The surface this nanobody covers on its target, an EexN family lipoprotein from Flavobacteriales, is mostly helical, with loop residues alongside and acidic side chains scattered among aromatic and aliphatic ones. All structures and effects on binding described here are computed, and none has been tested by experiment.

Target: MKFKLFSIFALAIFATSSCSDPDAWDDEKKQVLIDKCDTEIYDCDCYVKTTVEAFPKAQDYNKTLENESANADAVEAYYQKLDGCMTE

Starting nanobody: QVQLVESGGGLVQAGGSLRLSCAASGNTYGINTMGWYRQTPGSQRELVATILVVNRKAAGNTNYVDSVKGRFTISGDNAKNTVYLQMSSLKPEDTAVYYCNLAKKNIVTGGVDDYWGQGTQVTVSS

Here is the predicted structure of the unmutated complex.
């Protein structure tokens, strides 16, 4: 009588972040945020985190901030969140 | 979409003091440099003083032209969205039209939009 080898189903719970969303914040897009961050005004790690949380898609960030007068309430709300990142 | 209203100019004797005010209204949130320029007839506008203003809060980072250092002080009143120029030890060469400026930075495009007040006359007599 021979044994059965138990296959351990390791369900690897990797939510594979595929590259299916080109508007997602990748390292290159985050580096653009870092490069534009004014280190005299903000803690730039806080600035990046706050920006990504406020705008989950990088396209929405760019569209909203490029035309501030058309998006005044959203722009004001975003800058108010950034107040928590100010170094002084 | 931004309006700037200067006040506080006038005639003063040498050695006297004045305080200029610049009240801002409209779309003034975000990163701005506010300040004062002055101009005499036949000359270009000269920078006098600037202050960093972030989301209607004066954040410091002041700059002055050398000729006014120690005599002029720029400051803000966050509750009034207003920037002041305290001018002390005034000299006849300080006679000019003083203009308020707001330079609004767009953090995505890197562009800067300048807004100007109508100006207020300061005349210092000897």
């Amino acid at each position: 009588m021979k044994f059965k080898l138990f296959s351990i189903f390791a369900l690897a719970i990797f939510a594979t972040s595929s590259c299916s969303d080109p508007d997602a914040w990748d390292d290159e897009k985050k580096q653009v945020l870092i490069d534009k961050c004014d280190t005299e005004i903000y803690d730039c790690d806080c600035y990046v985190k706050t920006t990504v949380e406020a705008f989950p898609k990088a396209q929405d960030y760019n569209k909203t901030l490029e035309n501030e007068s058309a998006n005044a309430d959203a722009v004001e709300a975003y800058y108010q969140k950034l107040d928590g990142c100010m170094t002084e | 979409q931004v309006q700037l209203v200067e006040s506080g100019g006038g005639l003063v004797q040498a050695g006297g003091s004045l305080r200029l005010s610049c009240a801002a209204s409209g779309n003034t949130y975000g990163i701005n440099t506010m300040g004062w320029y002055r101009q005499t007839p036949g000359s270009q506008r000269e920078l006098v003083a600037t202050i960093l203003v972030v989301n209607r809060k004066a954040a410091g980072n002041t700059n002055y032209v050398d000729s006014v250092k120690g005599r002029f002080t720029i400051s803000g009143d966050n509750a009034k969205n207003t920037v002041y120029l305290q001018m002390s030890s005034l000299k006849p060469e300080d006679t000019a039209v003083y203009y308020c400026n707001l330079a609004k930075k767009n953090i995505v495009t890197g562009g800067v939009d300048d807004y100007w007040g109508q100006g207020t006359q300061v005349t210092v007599s000897s």

Numbering is sequential along each chain, with no antibody scheme applied. At the outset, CDR1 reaches the helix bearing the target's Glu76 and Tyr79, CDR2 lies by its Ile41, Asp83 and Met86, and CDR3 meets its Lys36 and the stretch from Tyr61 to Glu68. Each mutant is built on the best design so far, and its substitutions are carried forward only if it is predicted to do better.

We begin with N55R in CDR2, where the asparagine only grazes the target's Tyr79, Gln80 and Asp83. Judged against the starting design, the mutant's predicted hold is looser. It has no reliable pose, so I can only suggest that arginine is too long for this spot, despite the acid nearby.

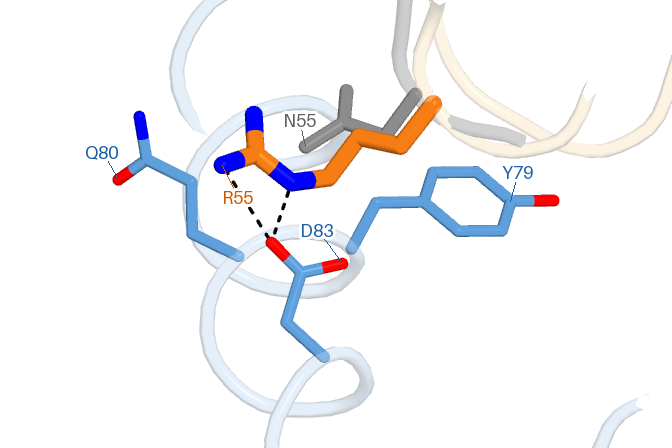
N55R beside the target's Tyr79, Gln80 and Asp83, with the old side chain gray, the new one orange and target residues blue. Each close-up shows one of several predicted models, with close polar atoms joined by dashes; the discussion ignores those that don't recur across predictions.

Next come L52R and I107V. In CDR2, Leu52 rests on the target's Ile41, while Ile107 in CDR3 lies against its Leu65 and Tyr79. The pair looks neutral for predicted binding. Arg52 keeps the Ile41 contact and adds a salt bridge to the target's Asp38; Val107 loses the isoleucine's packing but makes a backbone hydrogen bond to the target's Lys36. Gains and losses may cancel, and neither substitution is kept.

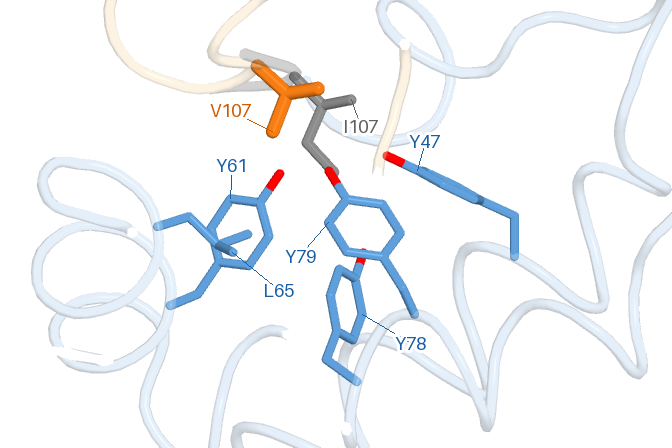
I107V with the target's Tyr47, Tyr61, Leu65, Tyr78 and Tyr79.

I107R replaces that same isoleucine, again at the target's Leu65 and Tyr79. In the prediction it underperforms the starting design, and no dependable pose emerges. The site is lined with tyrosines and a leucine, where a charge would probably be costly to bury.

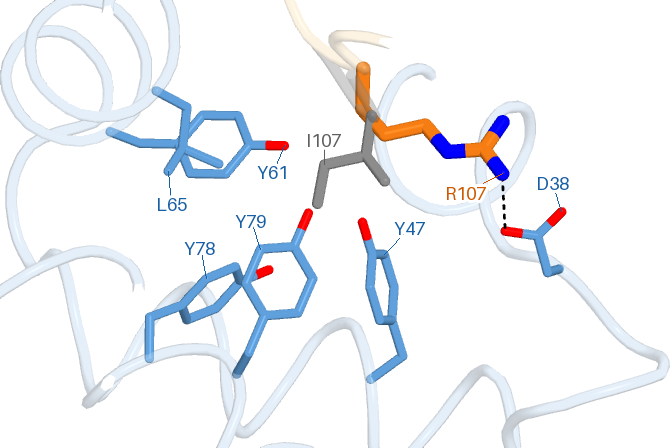
I107R with the target's Asp38, Tyr47, Leu65 and Tyr79.

G30L, N106D and I107W arrive together. The binder's Gly30 brushes the target's Tyr79, Asn106 hydrogen-bonds to the backbone of its Leu65, and Ile107 contacts both. Introduced together, they are predicted to impair binding severely. Without a trustworthy pose I cannot assign blame: leucine and tryptophan could crowd the Tyr79 region, and aspartate brings negative charge near the target's Glu66 and Glu68.

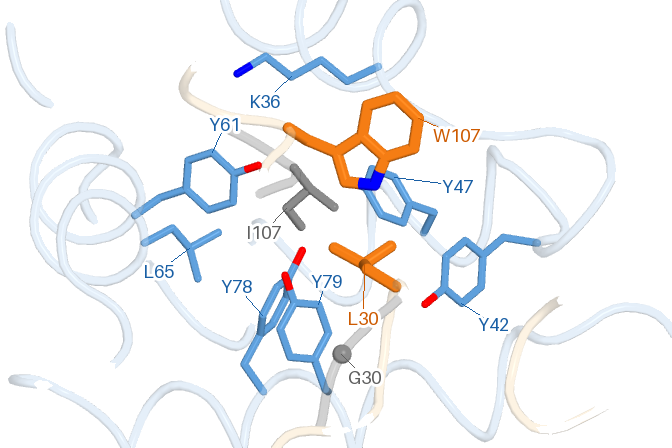
I107W and G30L with the target's Tyr42, Tyr47, Leu65 and Tyr79.

N55M and V108A change the lightly engaged Asn55 and a CDR3 valine. That valine lies on the target's Tyr61, Leu65 and Glu66, and its backbone hydrogen-bonds to Lys36. According to the model, binding decreases, and the placement becomes uncertain. Alanine offers less surface for packing, though the methionine could equally be responsible.

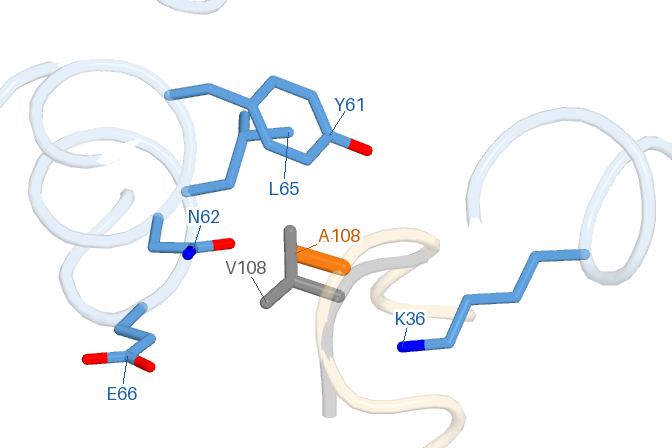
V108A with the target's Lys36, Tyr61, Leu65 and Glu66.

V108N puts a polar side chain of similar size in place of the valine on the target's Tyr61, Leu65 and Glu66. Its modeled grip is looser than the starting design's. The backbone bond to Lys36 survives, as does contact with Tyr61 and Leu65, but packing on Glu66 goes. The binder's Ile107 also loses Leu65, while its Ile31 picks up the target's Tyr42. I infer that a small amide covers this patch less well.

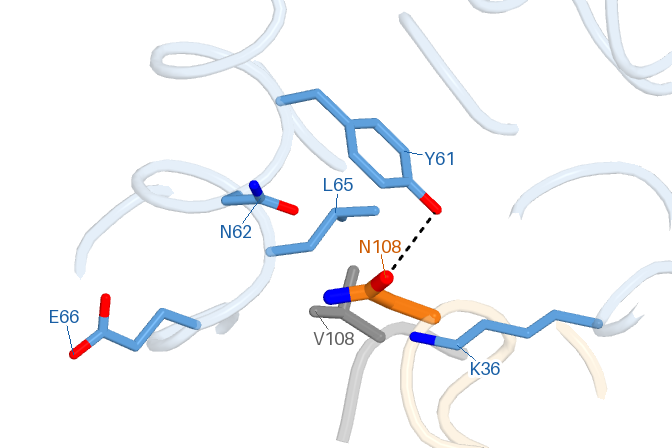
V108N with the target's Lys36, Tyr61, Asn62, Leu65 and Glu66.

Y29R and G30Y alter neighbors in CDR1. Tyr29 lies along the target's Ala72, Val75, Glu76 and Tyr79, and Gly30 just reaches Tyr79. The pair is expected to hurt binding, and it yields no convincing pose. Losing the ring at 29 or adding bulk at 30 could each be enough.

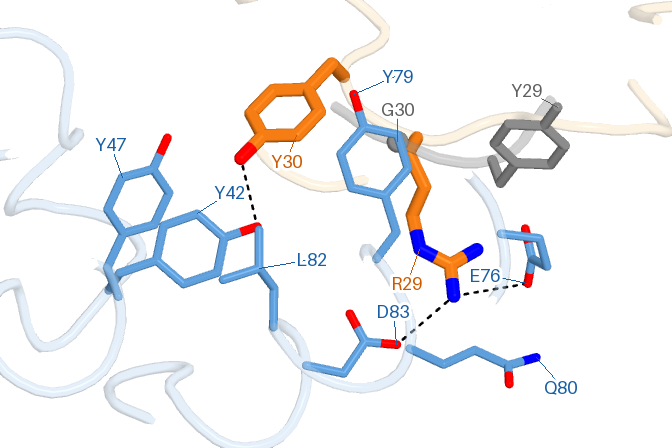
Y29R and G30Y with the target's Tyr42, Glu76, Tyr79 and Gln80.

N55H, A59Y and T109E each change a marginal contact: Asn55 by the target's Tyr79, Gln80 and Asp83, Ala59 by its Met86, and Thr109 by its Glu66. This set falls far below the starting design in the prediction. With the pose unresolved, my guesses are crowding by the new rings or repulsion between the new glutamate and Glu66.

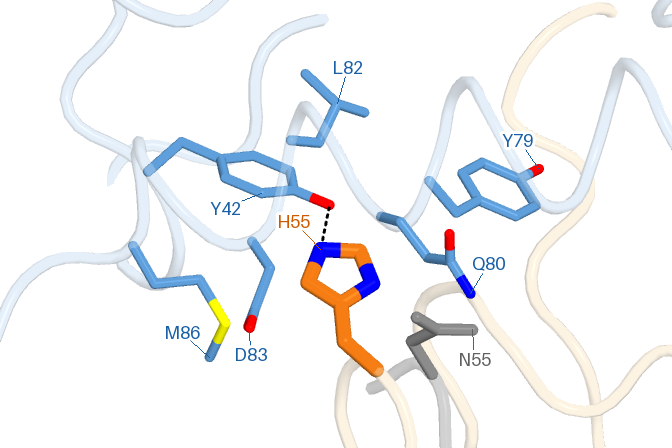
N55H with the target's Tyr79, Gln80, Asp83 and Met86.

N27M changes a CDR1 asparagine that skims the target's Glu68 and Ser69. In the model it improves binding, and this mutant becomes the best design so far. Met27 settles against Glu68, Ser69 and Ala72. A longer, flexible, nonpolar side chain seems able to cover surface that the asparagine scarcely reached.

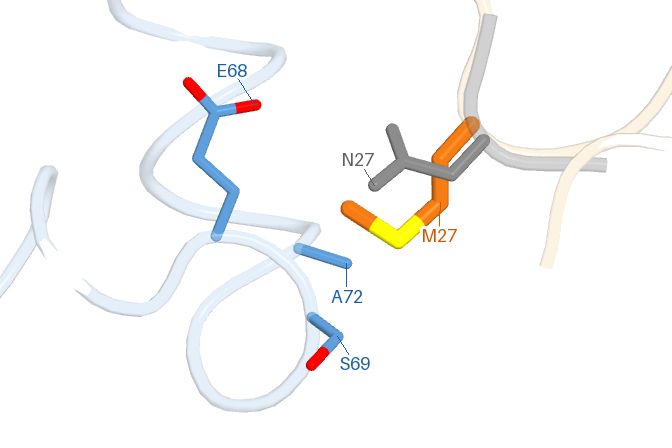
N27M with the target's Glu68, Ser69 and Ala72.

On that background, L52I and N106V replace the leucine on the target's Ile41 and the asparagine bonded to its Leu65 backbone. The calculation shows a large drop in binding and no settled pose. Valine cannot make a side-chain hydrogen bond, and both new residues branch close to the backbone, which might disturb their loops.

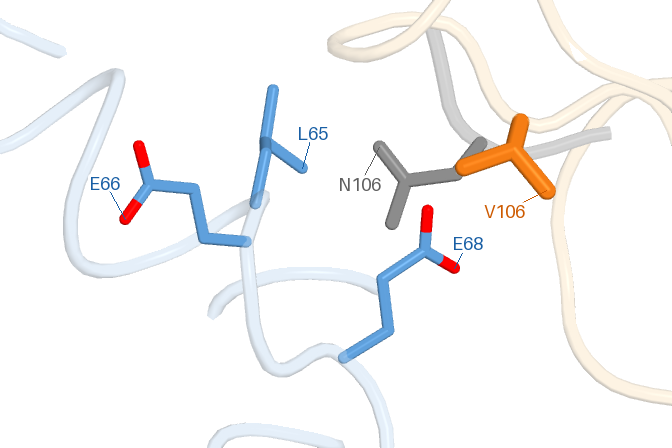
N106V with the target's Leu65, Glu66 and Glu68.

I31V and V54I remove a carbon from one binder side chain and add one to another. Both original residues touch the target's Ile41, and Val54 also reaches its Met86. Against the best design so far, the predicted hold is weaker. The new residues keep the same partners, so the contacts do not explain the loss.

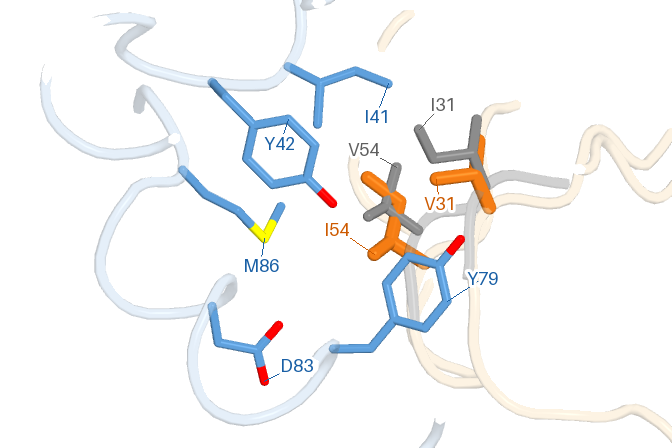
V54I and I31V with the target's Ile41, Tyr42 and Met86.

Y29F and V108Y come next. The binder's Tyr29 now rests on the target's Val75 and Glu76, while Val108 still covers its Tyr61, Leu65 and Glu66 and bonds through the backbone to Lys36. The pair is predicted to help binding, and both are carried forward. Phe29 retains only Glu76. Tyr108 keeps all the valine's contacts and adds packing and a hydrogen bond with the target's Asn62.

The rest of the interface shifts too. The binder's Ile31, Lys105 and Ile107 gain the target's Tyr42, Asp38 (a salt bridge) and Tyr47, respectively, while Met27 loses Glu68 and Ala72, and Val54 loses Ile41. I suspect Tyr108, with its broad ring and polar tip, drives the gain, but neither substitution is tested alone.

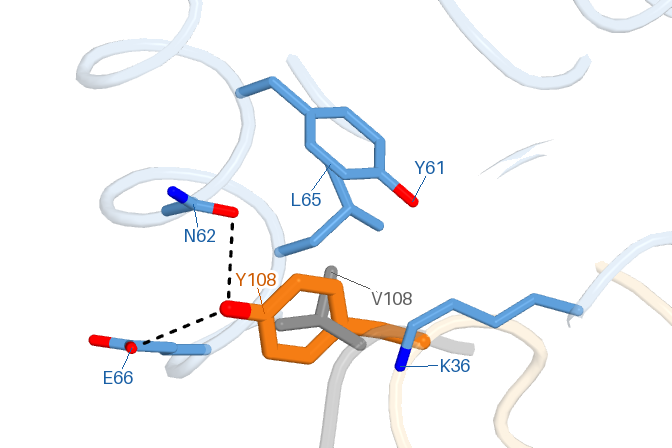
V108Y with the target's Lys36, Tyr61, Asn62, Leu65 and Glu66.

F29Y restores the hydroxyl to the ring on the target's Glu76, and A59H enlarges the alanine that grazes its Met86. The computed result is that this mutant underperforms the best design so far. Yet Tyr29 hydrogen-bonds to Glu76 and reaches Gln80, and His59 lies against Met86. The binder's Met27 even regains Glu68 and Ala72, and its Asn55 meets Asp83. These added contacts give no reason for the decline.

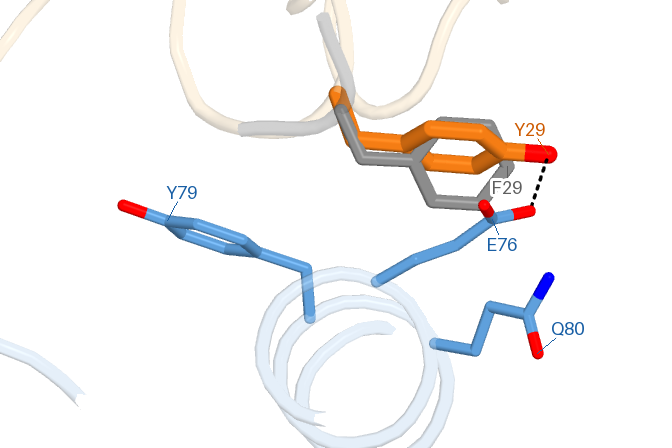
F29Y with the target's Glu76, Tyr79 and Gln80.

F29Y is then combined with L52V and T109V. Beforehand, Phe29 touches the target's Glu76, Leu52 its Ile41, and Thr109, faintly, its Lys36. Together they impair modeled binding. Tyr29 spreads over Glu76, Tyr79 and Gln80, but Val52 hardly reaches Ile41 and Val109 makes no lasting contact. The binder's Ile107 loses Tyr47, while its Ile31 gains Asp38. Thinner packing at 52 and 107 may account for the result.

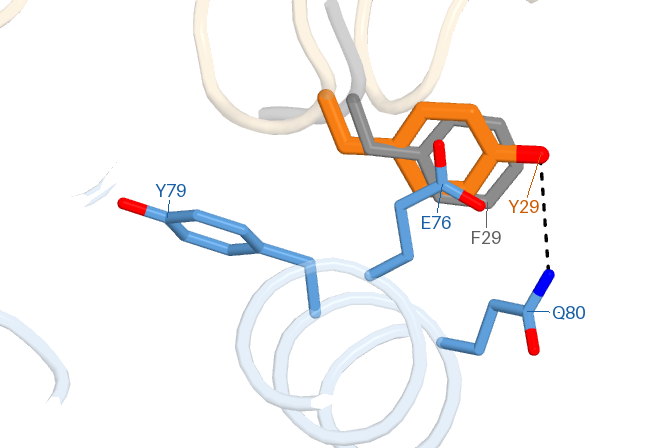
F29Y with the target's Glu76, Tyr79 and Gln80.

I31G, I107L and Y108W change well-engaged residues. Ile31 contacts the target's Ile41 and Tyr42, Ile107 its Tyr42, Tyr47 and Tyr79, and Tyr108 its Lys36 and the patch from Tyr61 to Glu66. By the model, binding falls sharply, with no credible pose. Glycine removes a packing side chain, leucine changes the shape of another, and tryptophan lacks tyrosine's hydroxyl; any of these could matter.

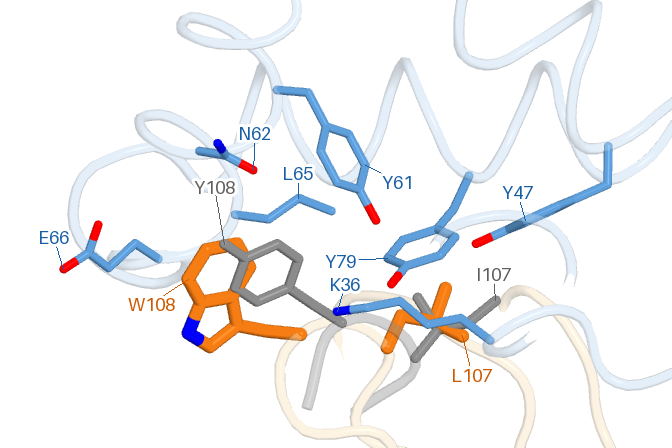
Y108W and I107L with the target's Tyr47, Tyr61, Asn62, Leu65 and Tyr79.

F29R, L52F and K104Y replace the ring on the target's Glu76, the leucine on its Ile41, and a CDR3 lysine salt-bridged to its Glu68. The predicted hold is far looser than that of the best design so far, and the pose is unreliable. The lost charge pair is one candidate, as is the second appearance of arginine at 29 in a poorer mutant.

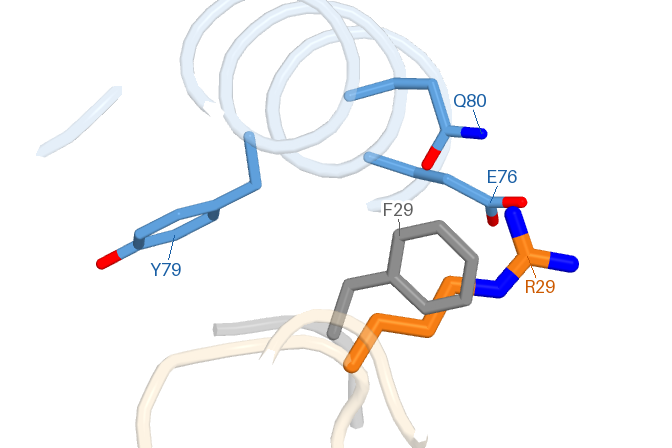
F29R, with the mutant laid onto the earlier design's pose, beside the target's Glu76, Tyr79 and Gln80.

A59H now appears alone, at the alanine just within reach of the target's Met86. It seems neutral in the prediction and is not kept. His59 again lies on Met86, apparently to little benefit. The earlier loss with F29Y and A59H therefore probably reflects the tyrosine in that setting, or the combination.

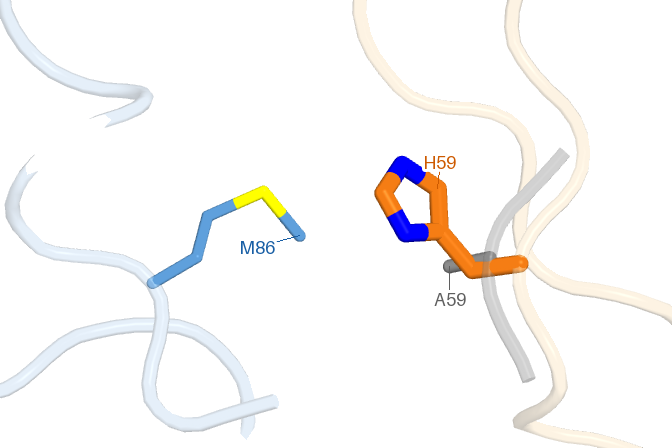
A59H beside the target's Met86.

F29Y returns with R56G in CDR2 and G111D in CDR3. Phe29 rests on the target's Glu76, whereas neither Arg56 nor Gly111 has a persistent contact. This set is predicted to outperform the best design so far, and all three substitutions are kept. Tyr29 now hydrogen-bonds to the target's Glu68 and lies along Glu68, Val75, Glu76 and Tyr79. The binder's Asn55 gains Gln80, and Ile107 gains a backbone hydrogen bond to Tyr79.

Gly56 and Asp111 still make no lasting contact. Since F29Y accompanied losses twice before, they may act indirectly, letting the loops seat differently, though their contributions cannot be separated.

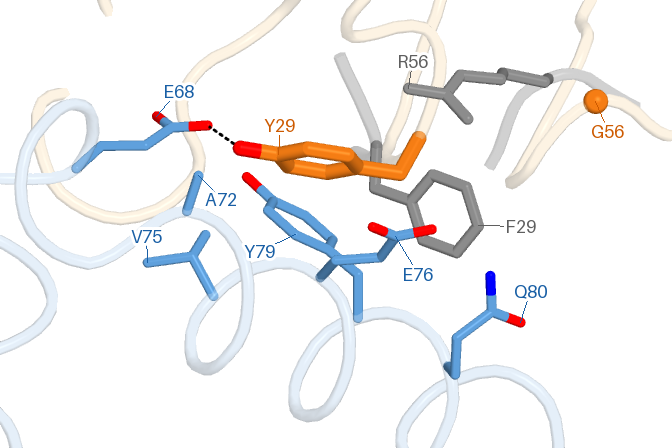
F29Y and R56G with the target's Glu68, Val75, Glu76 and Tyr79.

Y29D, N55R and A59I are made on that design. Tyr29 has the contacts just described, and Ala59 still grazes the target's Met86. Asn55 now lies against the target's Tyr79 and Gln80, hydrogen-bonding to the Tyr79 backbone and to Asp83. These substitutions greatly impair predicted binding and leave no well-defined pose. Aspartate would trade a ring for a negative charge near Glu68 and Glu76, and N55R was already unfavorable alone.

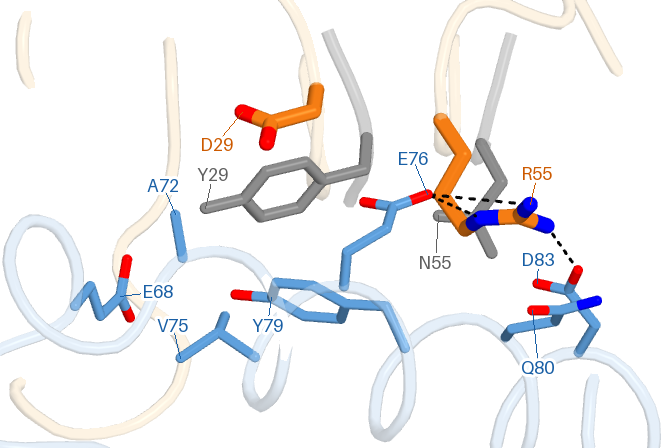
N55R and Y29D with the target's Glu68, Glu76, Tyr79, Gln80 and Asp83.

The best design overall carries N27M, R56G, V108Y and G111D, with position 29 back at its original tyrosine. It is predicted to bind far better than the starting nanobody, and its interface is modeled with confidence.

Final nanobody: QVQLVESGGGLVQAGGSLRLSCAASGMTYGINTMGWYRQTPGSQRELVATILVVNGKAAGNTNYVDSVKGRFTISGDNAKNTVYLQMSSLKPEDTAVYYCNLAKKNIYTGDVDDYWGQGTQVTVSS

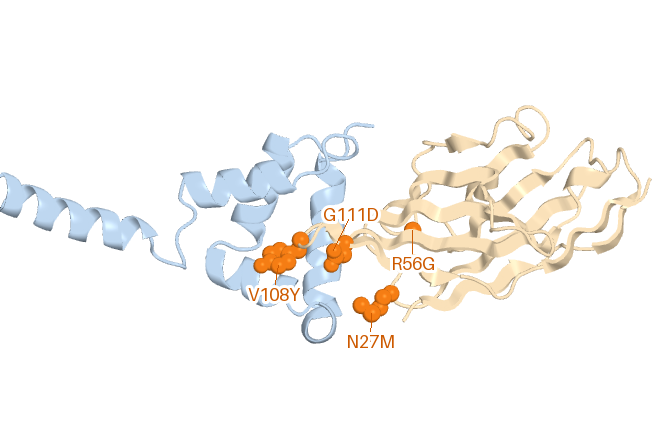
The final complex, with the target pale blue, the binder pale orange and the side chains that differ from the start as orange spheres.

For this target, the predictions favor nonpolar packing backed by well-placed hydrogen bonds. In CDR3, they favor tyrosine at 108, covering the target's Tyr61, Asn62, Leu65 and Glu66, with hydrogen bonds to Asn62, Glu66 and, through the backbone, Lys36. Isoleucine suits 107, against the target's Tyr47 and Tyr79. In CDR1, methionine at 27 reaches Glu68, and 29 wants an aromatic ring by Glu76, with the choice of tyrosine or phenylalanine depending on the other substitutions.

The binder's Ile31, Leu52 and Val54 supply aliphatic cover for the target's Ile41, Tyr42 and Met86, and even modest changes there accompany predicted losses. Asparagine is favored at 55, bonding to Tyr79 and Asp83, while Lys57 and Lys105 pair with the target's Asp83 and Asp38.

The clearest things to avoid are arginine at 55 or 107 and asparagine at 108, each predicted to weaken binding alone. Charge at 29, bulk at 30 and replacement of Asn106 are suspect, but appear only in combinations. Acidic as this surface is, the models give no general reward for adding positive charge, and an extra contact does not by itself mean better predicted binding.